The target was the Stage 0 sporulation protein A homolog from Natranaerobius.

Target sequence: MKGRILVVDDQAGIRMLIKEVLELESHQVETVSTGEDFFNLLKQDDYDFMIVDLLLPGYAGSELLTELNKYASLSKAMVISGIGCPETREKVKKQGVADYMEKPFDLQTLKEKVQRSLEQITA

Starting binder sequence: SREEIRALLRAVKRLMDEAPERIRPLLEEYRRNGGGKEDAPEIRDYIDFYRMLQSNKPKYEAQLAQQ

Predicted starting complex, target first:
């Protein structure tokens, strides 16, 4: 199943890697490096799924998810947690995100979690 | 499927082959500037990226070699 996916992460290498891997699965992937660009795009377009980095400059972890929930259901978002992120997996999942993944992550696991999440949204 | 793993492995190998040429100029500039940029975000970003590739490559190679 194909999805339109928006990714926010301030690390260019990570954005490129996520885009490459998910485009192998024929998803339409857009990436941005800042929360401002991320939310501007959410206001303008519909996305099937979002992938968000909790260590995004300008946002304290859960603050980003609280803000995101004003524009989209958190069940349409997967969180990626970077090294040194203070938020625990349990805390993040309790906010209602579709899934959670830590850096460094497995690329096949990324593909599978995104596909599973998209299938659950359309179910 | 094995085809999906092959595609992932090809992408990983290509990105790893390209990474030294992408990071070499940054490291050379870092050394010329006396090491004050050892925490430079763009260098750290490339190192993190490369480590992701290094951790993934052997997993896919092993999966394909199971025959």
């Amino acid at each position: 199943m194909k999805g339109r996916i928006l990714v926010v992460d301030d690390q260019a290498g990570i954005r490129m890697l996520i885009k490459e891997v998910l485009e192998l699965e024929s998803h339409q992937v857009e990436t941005v490096s800042t929360g401002e660009d991320f939310f501007n795009l959410l206001k303008q377009d519909d996305y099937d799924f979002m992938i968000v980095d909790l260590l995004l400059p300008g946002y304290a972890g859960s603050e980003l998810l609280t803000e995101l929930n004003k524009y989209a259901s958190l069940s349409k978002a997967m969180v990626i947690s970077g090294i040194g992120c203070p938020e625990t997996r349990e805390k993040v999942k309790k906010q209602g995100v579709a899934d959670y993944m830590e850096k460094p992550f497995d690329l096949q696991t990324l593909k599978e979690k995104v596909q599973r999440s998209l299938e659950q949204i359309t179910a | 499927s094995r085809e999906e793993i092959r595609a992932l492995l090809r992408a990983v190998k290509r990105l790893m082959d390209e990474a030294p040429e992408r990071i070499r100029p940054l490291l050379e500039e870092y050394r010329r500037n006396g090491g004050g940029k050892e925490d430079a975000p763009e260098i750290r970003d490339y190192i993190d990226f490369y480590r992701m590739l290094q951790s993934n490559k052997p997993k896919y190679e092993a999966q394909l070699a199971q025959q």

Every structure and binding outcome here was predicted by modeling the two proteins together, and none was measured.

## Step 1: D45V and K59W

Swapping D45V and K59W into the binder's second helix was predicted to destabilize the complex. Asp45 had hydrogen-bonded to the backbone of target Ala12 and Gly13, and Lys59 had formed a salt bridge with target Asp106. Neither hydrophobic replacement offered that chemistry, and the variant could not be placed reliably. The starting design remained the incumbent, the best so far.

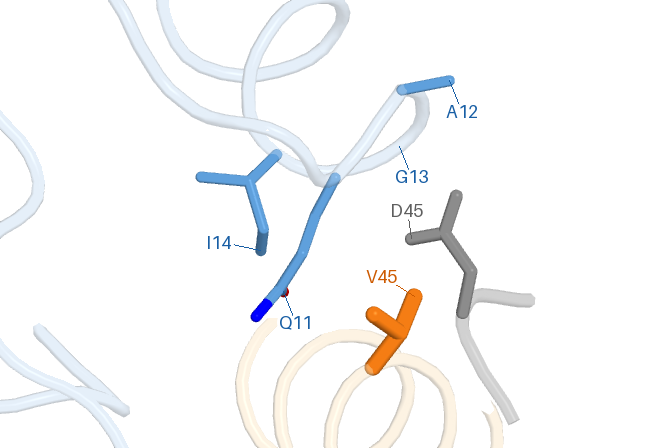
D45V beside target Gln11, Ala12, Gly13 and Ile14, with the old side chain gray, the new one orange and target residues blue. Throughout, dashed lines are the polar contacts of just the one model drawn; the text counts only contacts that most of the models share.

## Step 2: L15E and F49Y

L15E in the first helix and F49Y in the second were together predicted to destabilize the complex, and were dropped. Leu15 had touched target Met16, while Phe49 lay against target Gly13, Met16 and Leu17. No dependable arrangement emerged, perhaps because a charge and a hydroxyl were costly to bury on this nonpolar patch.

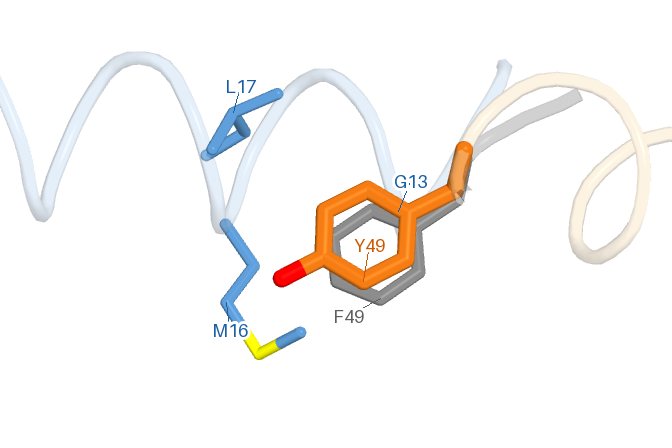
F49Y laid onto the earlier design's pose, near target Gly13, Met16 and Leu17.

## Step 3: F49I

The lone swap F49I was rejected as predicted to destabilize the complex. The binder's placement became uncertain. Isoleucine preserved hydrophobicity, so the ring's reach or flat shape probably mattered against target Gly13, Met16 and Leu17.

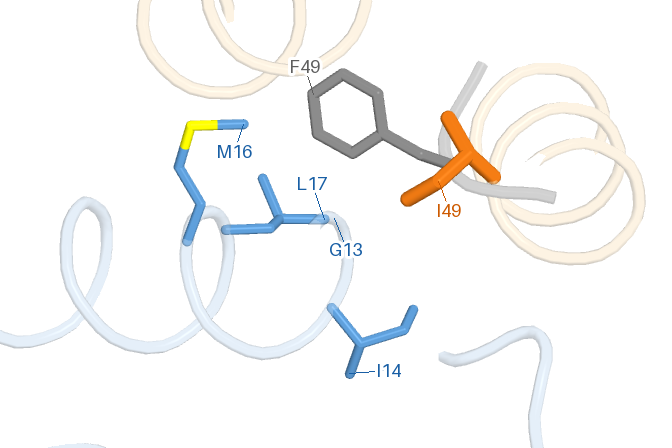
F49I with target Gly13, Ile14, Met16 and Leu17.

## Step 4: I5E and K59N

Predictions for I5E with K59N indicated a destabilized complex, so the incumbent stayed. Ile5, early in the first helix, had rested against target Gln108, and neutral asparagine could not replace Lys59's charge opposite target Asp106. Either change might have hurt, but there was no trustworthy pose to inspect.

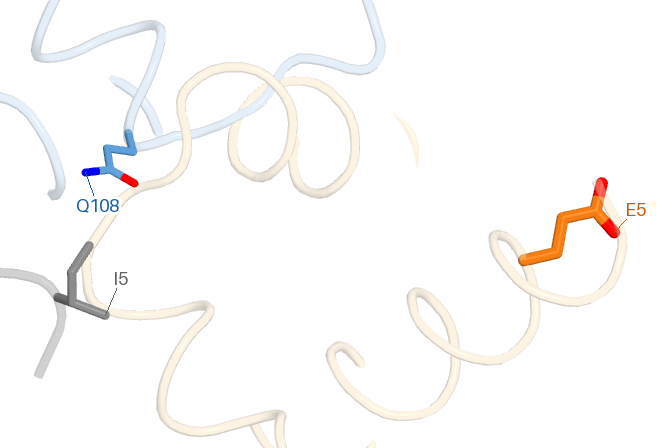
I5E laid onto the earlier design's pose, beside target Gln108.

## Step 5: P41K

P41K, in the second helix, was predicted to stabilize the complex and entered the incumbent. Proline had made no lasting target contact, whereas lysine formed a salt bridge with Asp10 on a target loop. The new charge pair apparently outweighed a lost hydrogen bond between binder Asp48 and target Gln11.

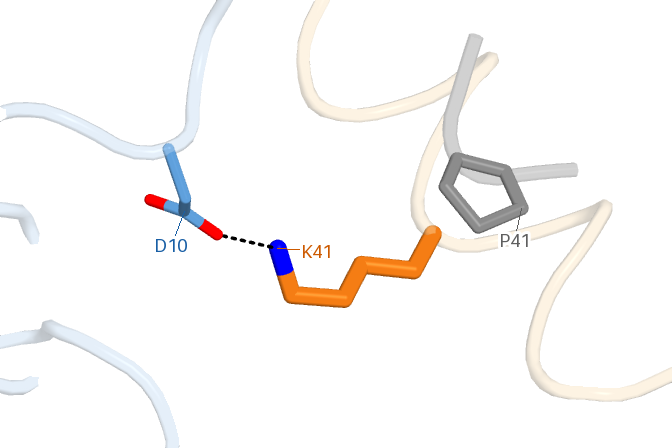
P41K beside target Asp10.

## Step 6: L15F and G36D

Combining L15F with the loop swap G36D was predicted to destabilize the complex greatly, and the pair was discarded. In the incumbent, Leu15 only grazed target Leu17, and Gly36 had no regular partner on the target. The variant found no convincing pose, leaving the setback unexplained.

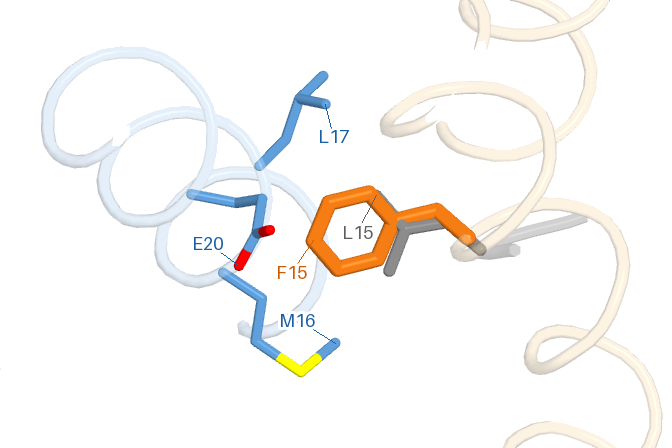
L15F near target Met16, Leu17 and Glu20.

## Step 7: L15F and Y46W

Paired with Y46W in the second helix, L15F was predicted to stabilize the complex greatly, and both swaps were kept. Phe15 settled against target Met16, Leu17 and Glu20. Trp46 covered target Ala12, Gly13 and Met16, where tyrosine had made no consistent contact. The larger rings plausibly filled space along this target helix, although neither could be credited separately.

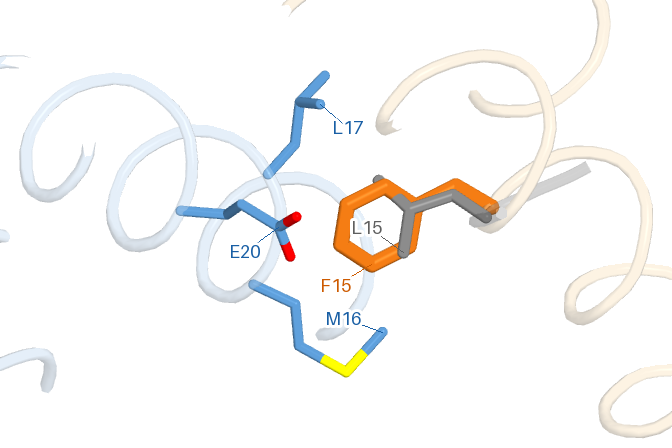
L15F with target Met16, Leu17 and Glu20.

## Step 8: F15Y and Y60M

F15Y and Y60M were predicted to destabilize the complex severely, leaving the incumbent in place. Tyr15 retained the ring's packing and added hydrogen bonds to target Glu20 and the Met16 backbone. Met60, late in the second helix, merely brushed target Leu107. Tyr60 had hydrogen-bonded to target Asp106 and the backbone of Leu107 and Gln108, besides packing against the latter pair. Losing that network seemed the likelier cause, though the swaps were not separated.

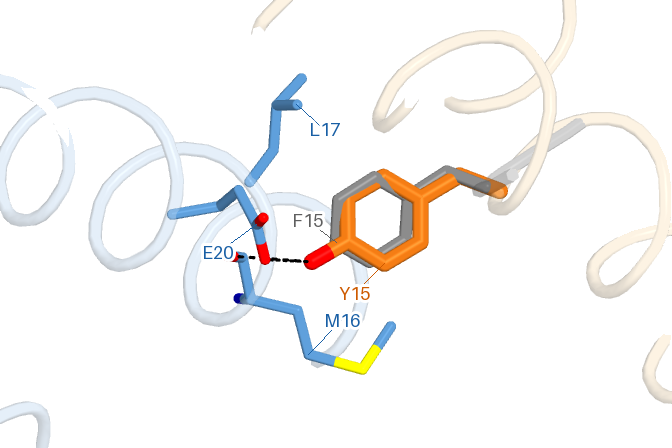
F15Y beside target Met16, Leu17 and Glu20.

## Step 9: F49L and L53N

The second-helix swaps F49L and L53N gave a large predicted destabilization, and the variant was set aside. Leu49 touched target Gly13 and Ile14 but lost the ring's contact with Leu17, which Asn53 still met as Leu53 had. Shrinking one neighbor while making the other polar may have left target Leu17 poorly covered.

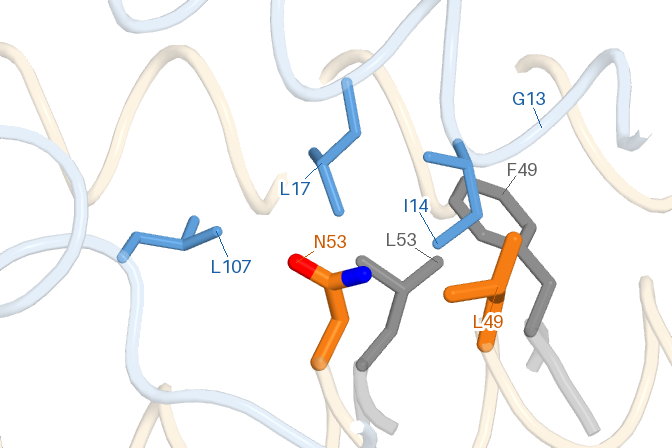
F49L and L53N with target Gly13, Ile14, Leu17 and Leu107.

## Step 10: L8Q

By itself, L8Q in the first helix was predicted to destabilize the complex sharply and was rejected. Leu8 had nestled among target Val21, Leu107 and Lys111. Glutamine shifted toward target Leu24, hydrogen-bonding to Glu25 and the Val21 backbone. Binder Glu4 also lost its salt bridge to target Lys111, and binder Tyr60 its hydrogen bonds to target Asp106 and Leu107. New polar bonds apparently could not replace a nonpolar side chain bridging the target's helices.

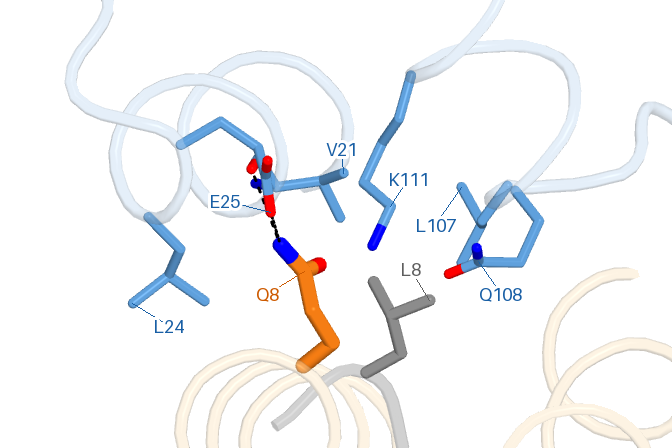
L8Q among target Val21, Leu24, Glu25, Leu107, Gln108 and Lys111.

## Step 11: A11I and F49I

With A11I and F49I, predicted stability was essentially unchanged, and the incumbent held. In the first helix, Ala11 had touched only target Glu20, while isoleucine also reached Val21 and Leu24. Ile49 lost the ring's contact with target Leu17, so a gain and a loss may have canceled.

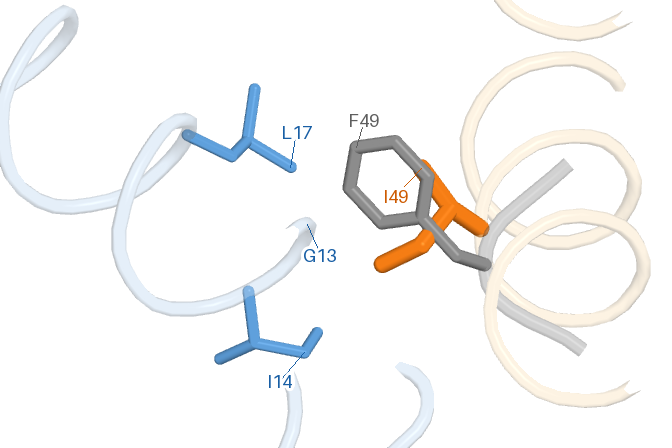
F49I beside target Gly13, Ile14 and Leu17.

## Step 12: G36D

G36D alone was predicted neither to stabilize nor to destabilize the complex appreciably, and was not kept. Neither loop residue engaged the target. Aspartate was thus tolerated in this incumbent, which left step 6 a puzzle.

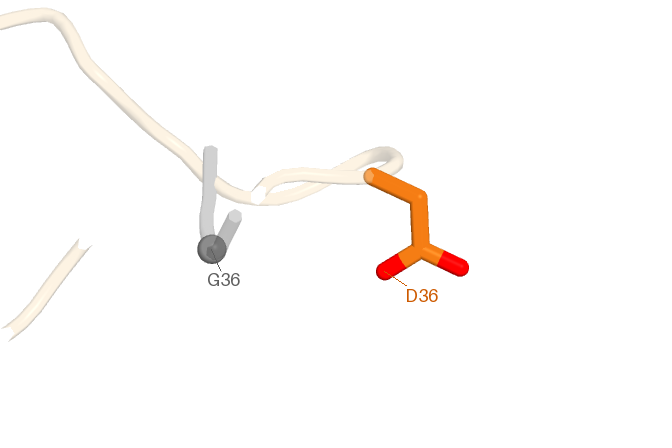
G36D with the old binder laid onto the new pose and no target residue close enough to draw.

## Step 13: F49L

Tried singly, F49L was predicted to destabilize the complex, so Phe49 stayed. Leucine touched the same target residues, Gly13, Ile14 and Leu17, but perhaps fitted them less fully. Elsewhere, hydrogen bonds to target Gln11 appeared, while binder Leu8 lost target Leu107 and binder Glu4 lost its salt bridge.

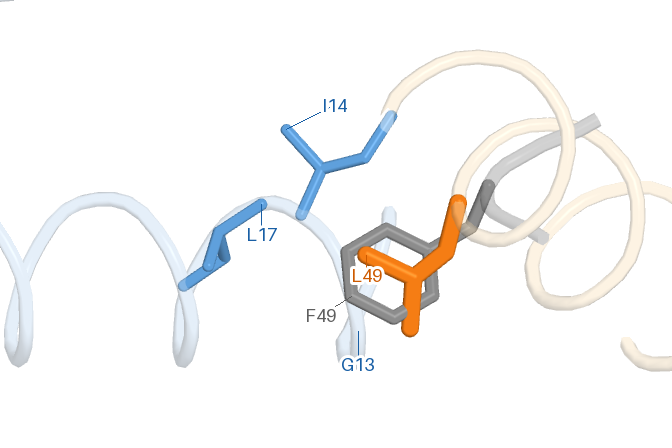
F49L with target Gly13, Ile14 and Leu17.

## Step 14: A11I and L53N

A11I with L53N was predicted to stabilize the complex, and both joined the incumbent. Ile11 again extended beyond target Glu20 to Val21 and Leu24, while Asn53 kept only a glancing contact with target Leu17. The added hydrophobic packing was the likelier benefit, although neither swap was tested alone.

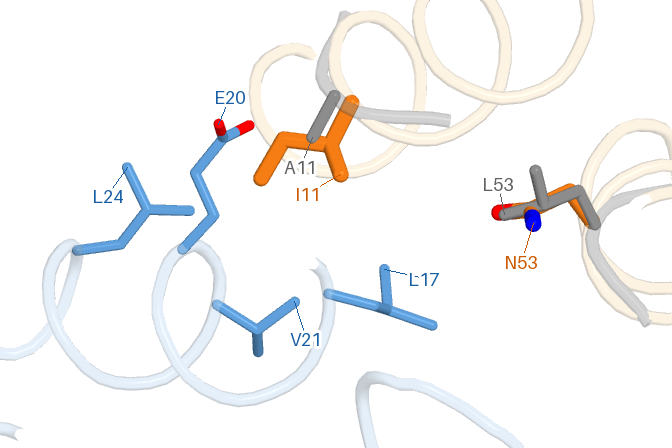
A11I and L53N with target Leu17, Glu20, Val21 and Leu24.

## Step 15: E3R and R10A

The first-helix swaps E3R and R10A left predicted stability about level and were not adopted. Neither position held a target contact before or after, which probably explained why their charges mattered little.

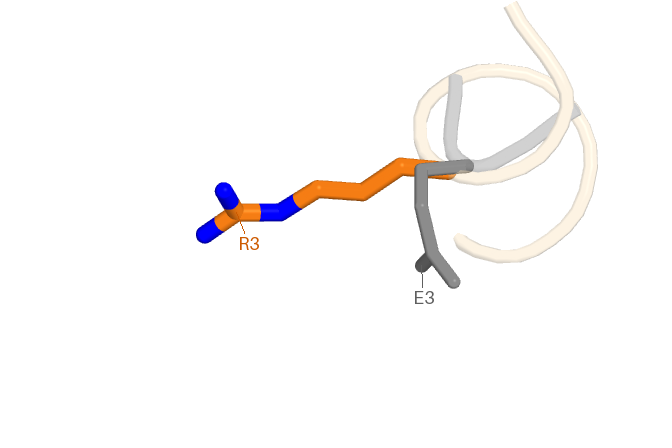
E3R, with no target residue close enough to draw.

## Step 16: F49I

On the incumbent carrying Ile11 and Asn53, F49I was predicted to destabilize the complex and was dropped. Contact with target Leu17 disappeared, and binder Trp46 and Met52 lost target Ala12 and Ile14, respectively. Contacts gained elsewhere apparently did not compensate, supporting the idea that Ile11 had masked this swap's cost in step 11.

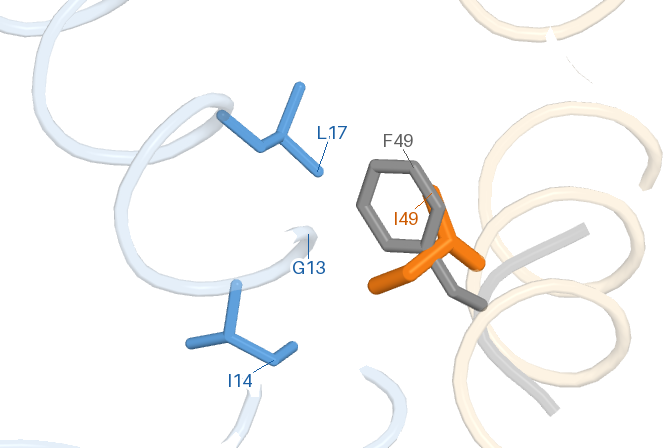
F49I near target Gly13, Ile14 and Leu17.

## Step 17: E3R and N33S

Little changed in predicted stability with E3R and N33S, so the incumbent stood. These positions lay at opposite ends of the first helix, and neither the old nor the new residues engaged the target steadily.

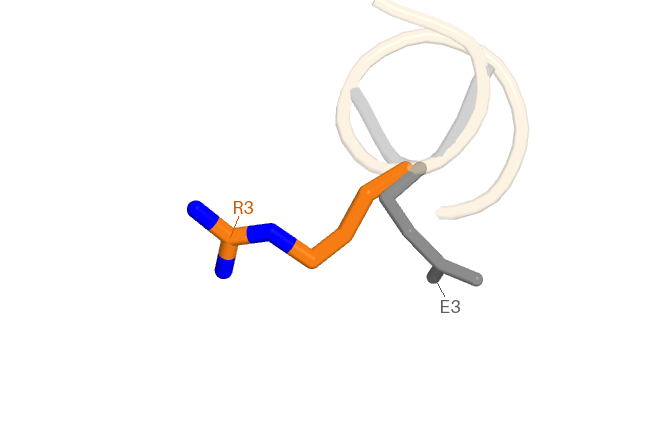
E3R, too far from the target for any of its residues to be drawn.

## What the predictions favored

The best design carried A11I, L15F, P41K, Y46W and L53N, and was predicted to form a far more stable complex than the starting binder.

Final sequence: SREEIRALLRIVKRFMDEAPERIRPLLEEYRRNGGGKEDAKEIRDWIDFYRMNQSNKPKYEAQLAQQ

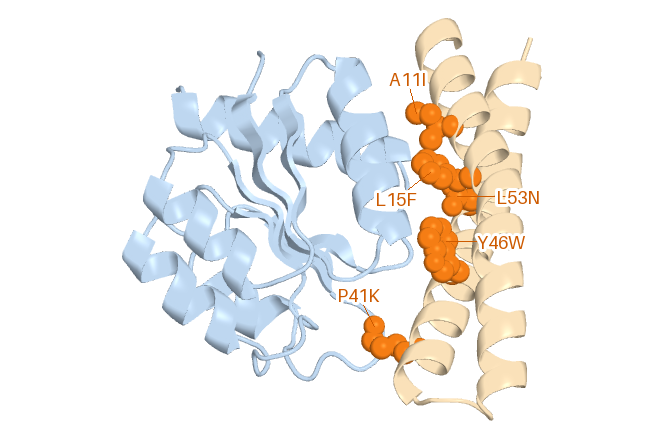
The whole final complex, with the target pale blue, the binder pale orange and side chains differing from the start as orange spheres.

The predictions favored broad nonpolar coverage of the target helix from Ala12 to Leu24. The binder supplied aromatic rings at positions 15, 46 and 49, isoleucine at 11, and a leucine at 8 that reached across to target Leu107. Around this core, favored designs placed Lys41 opposite target Asp10, and Lys59 and hydrogen-bonding Tyr60 opposite target Asp106.

The clearest changes to avoid were smaller aliphatic residues at binder position 49 and polar glutamine at 8. Paired swaps also cautioned, less decisively, against replacing binder Ile5, Asp45, Lys59 or Tyr60, or placing a negative charge at 15. Changing charges away from the interface offered no predicted advantage.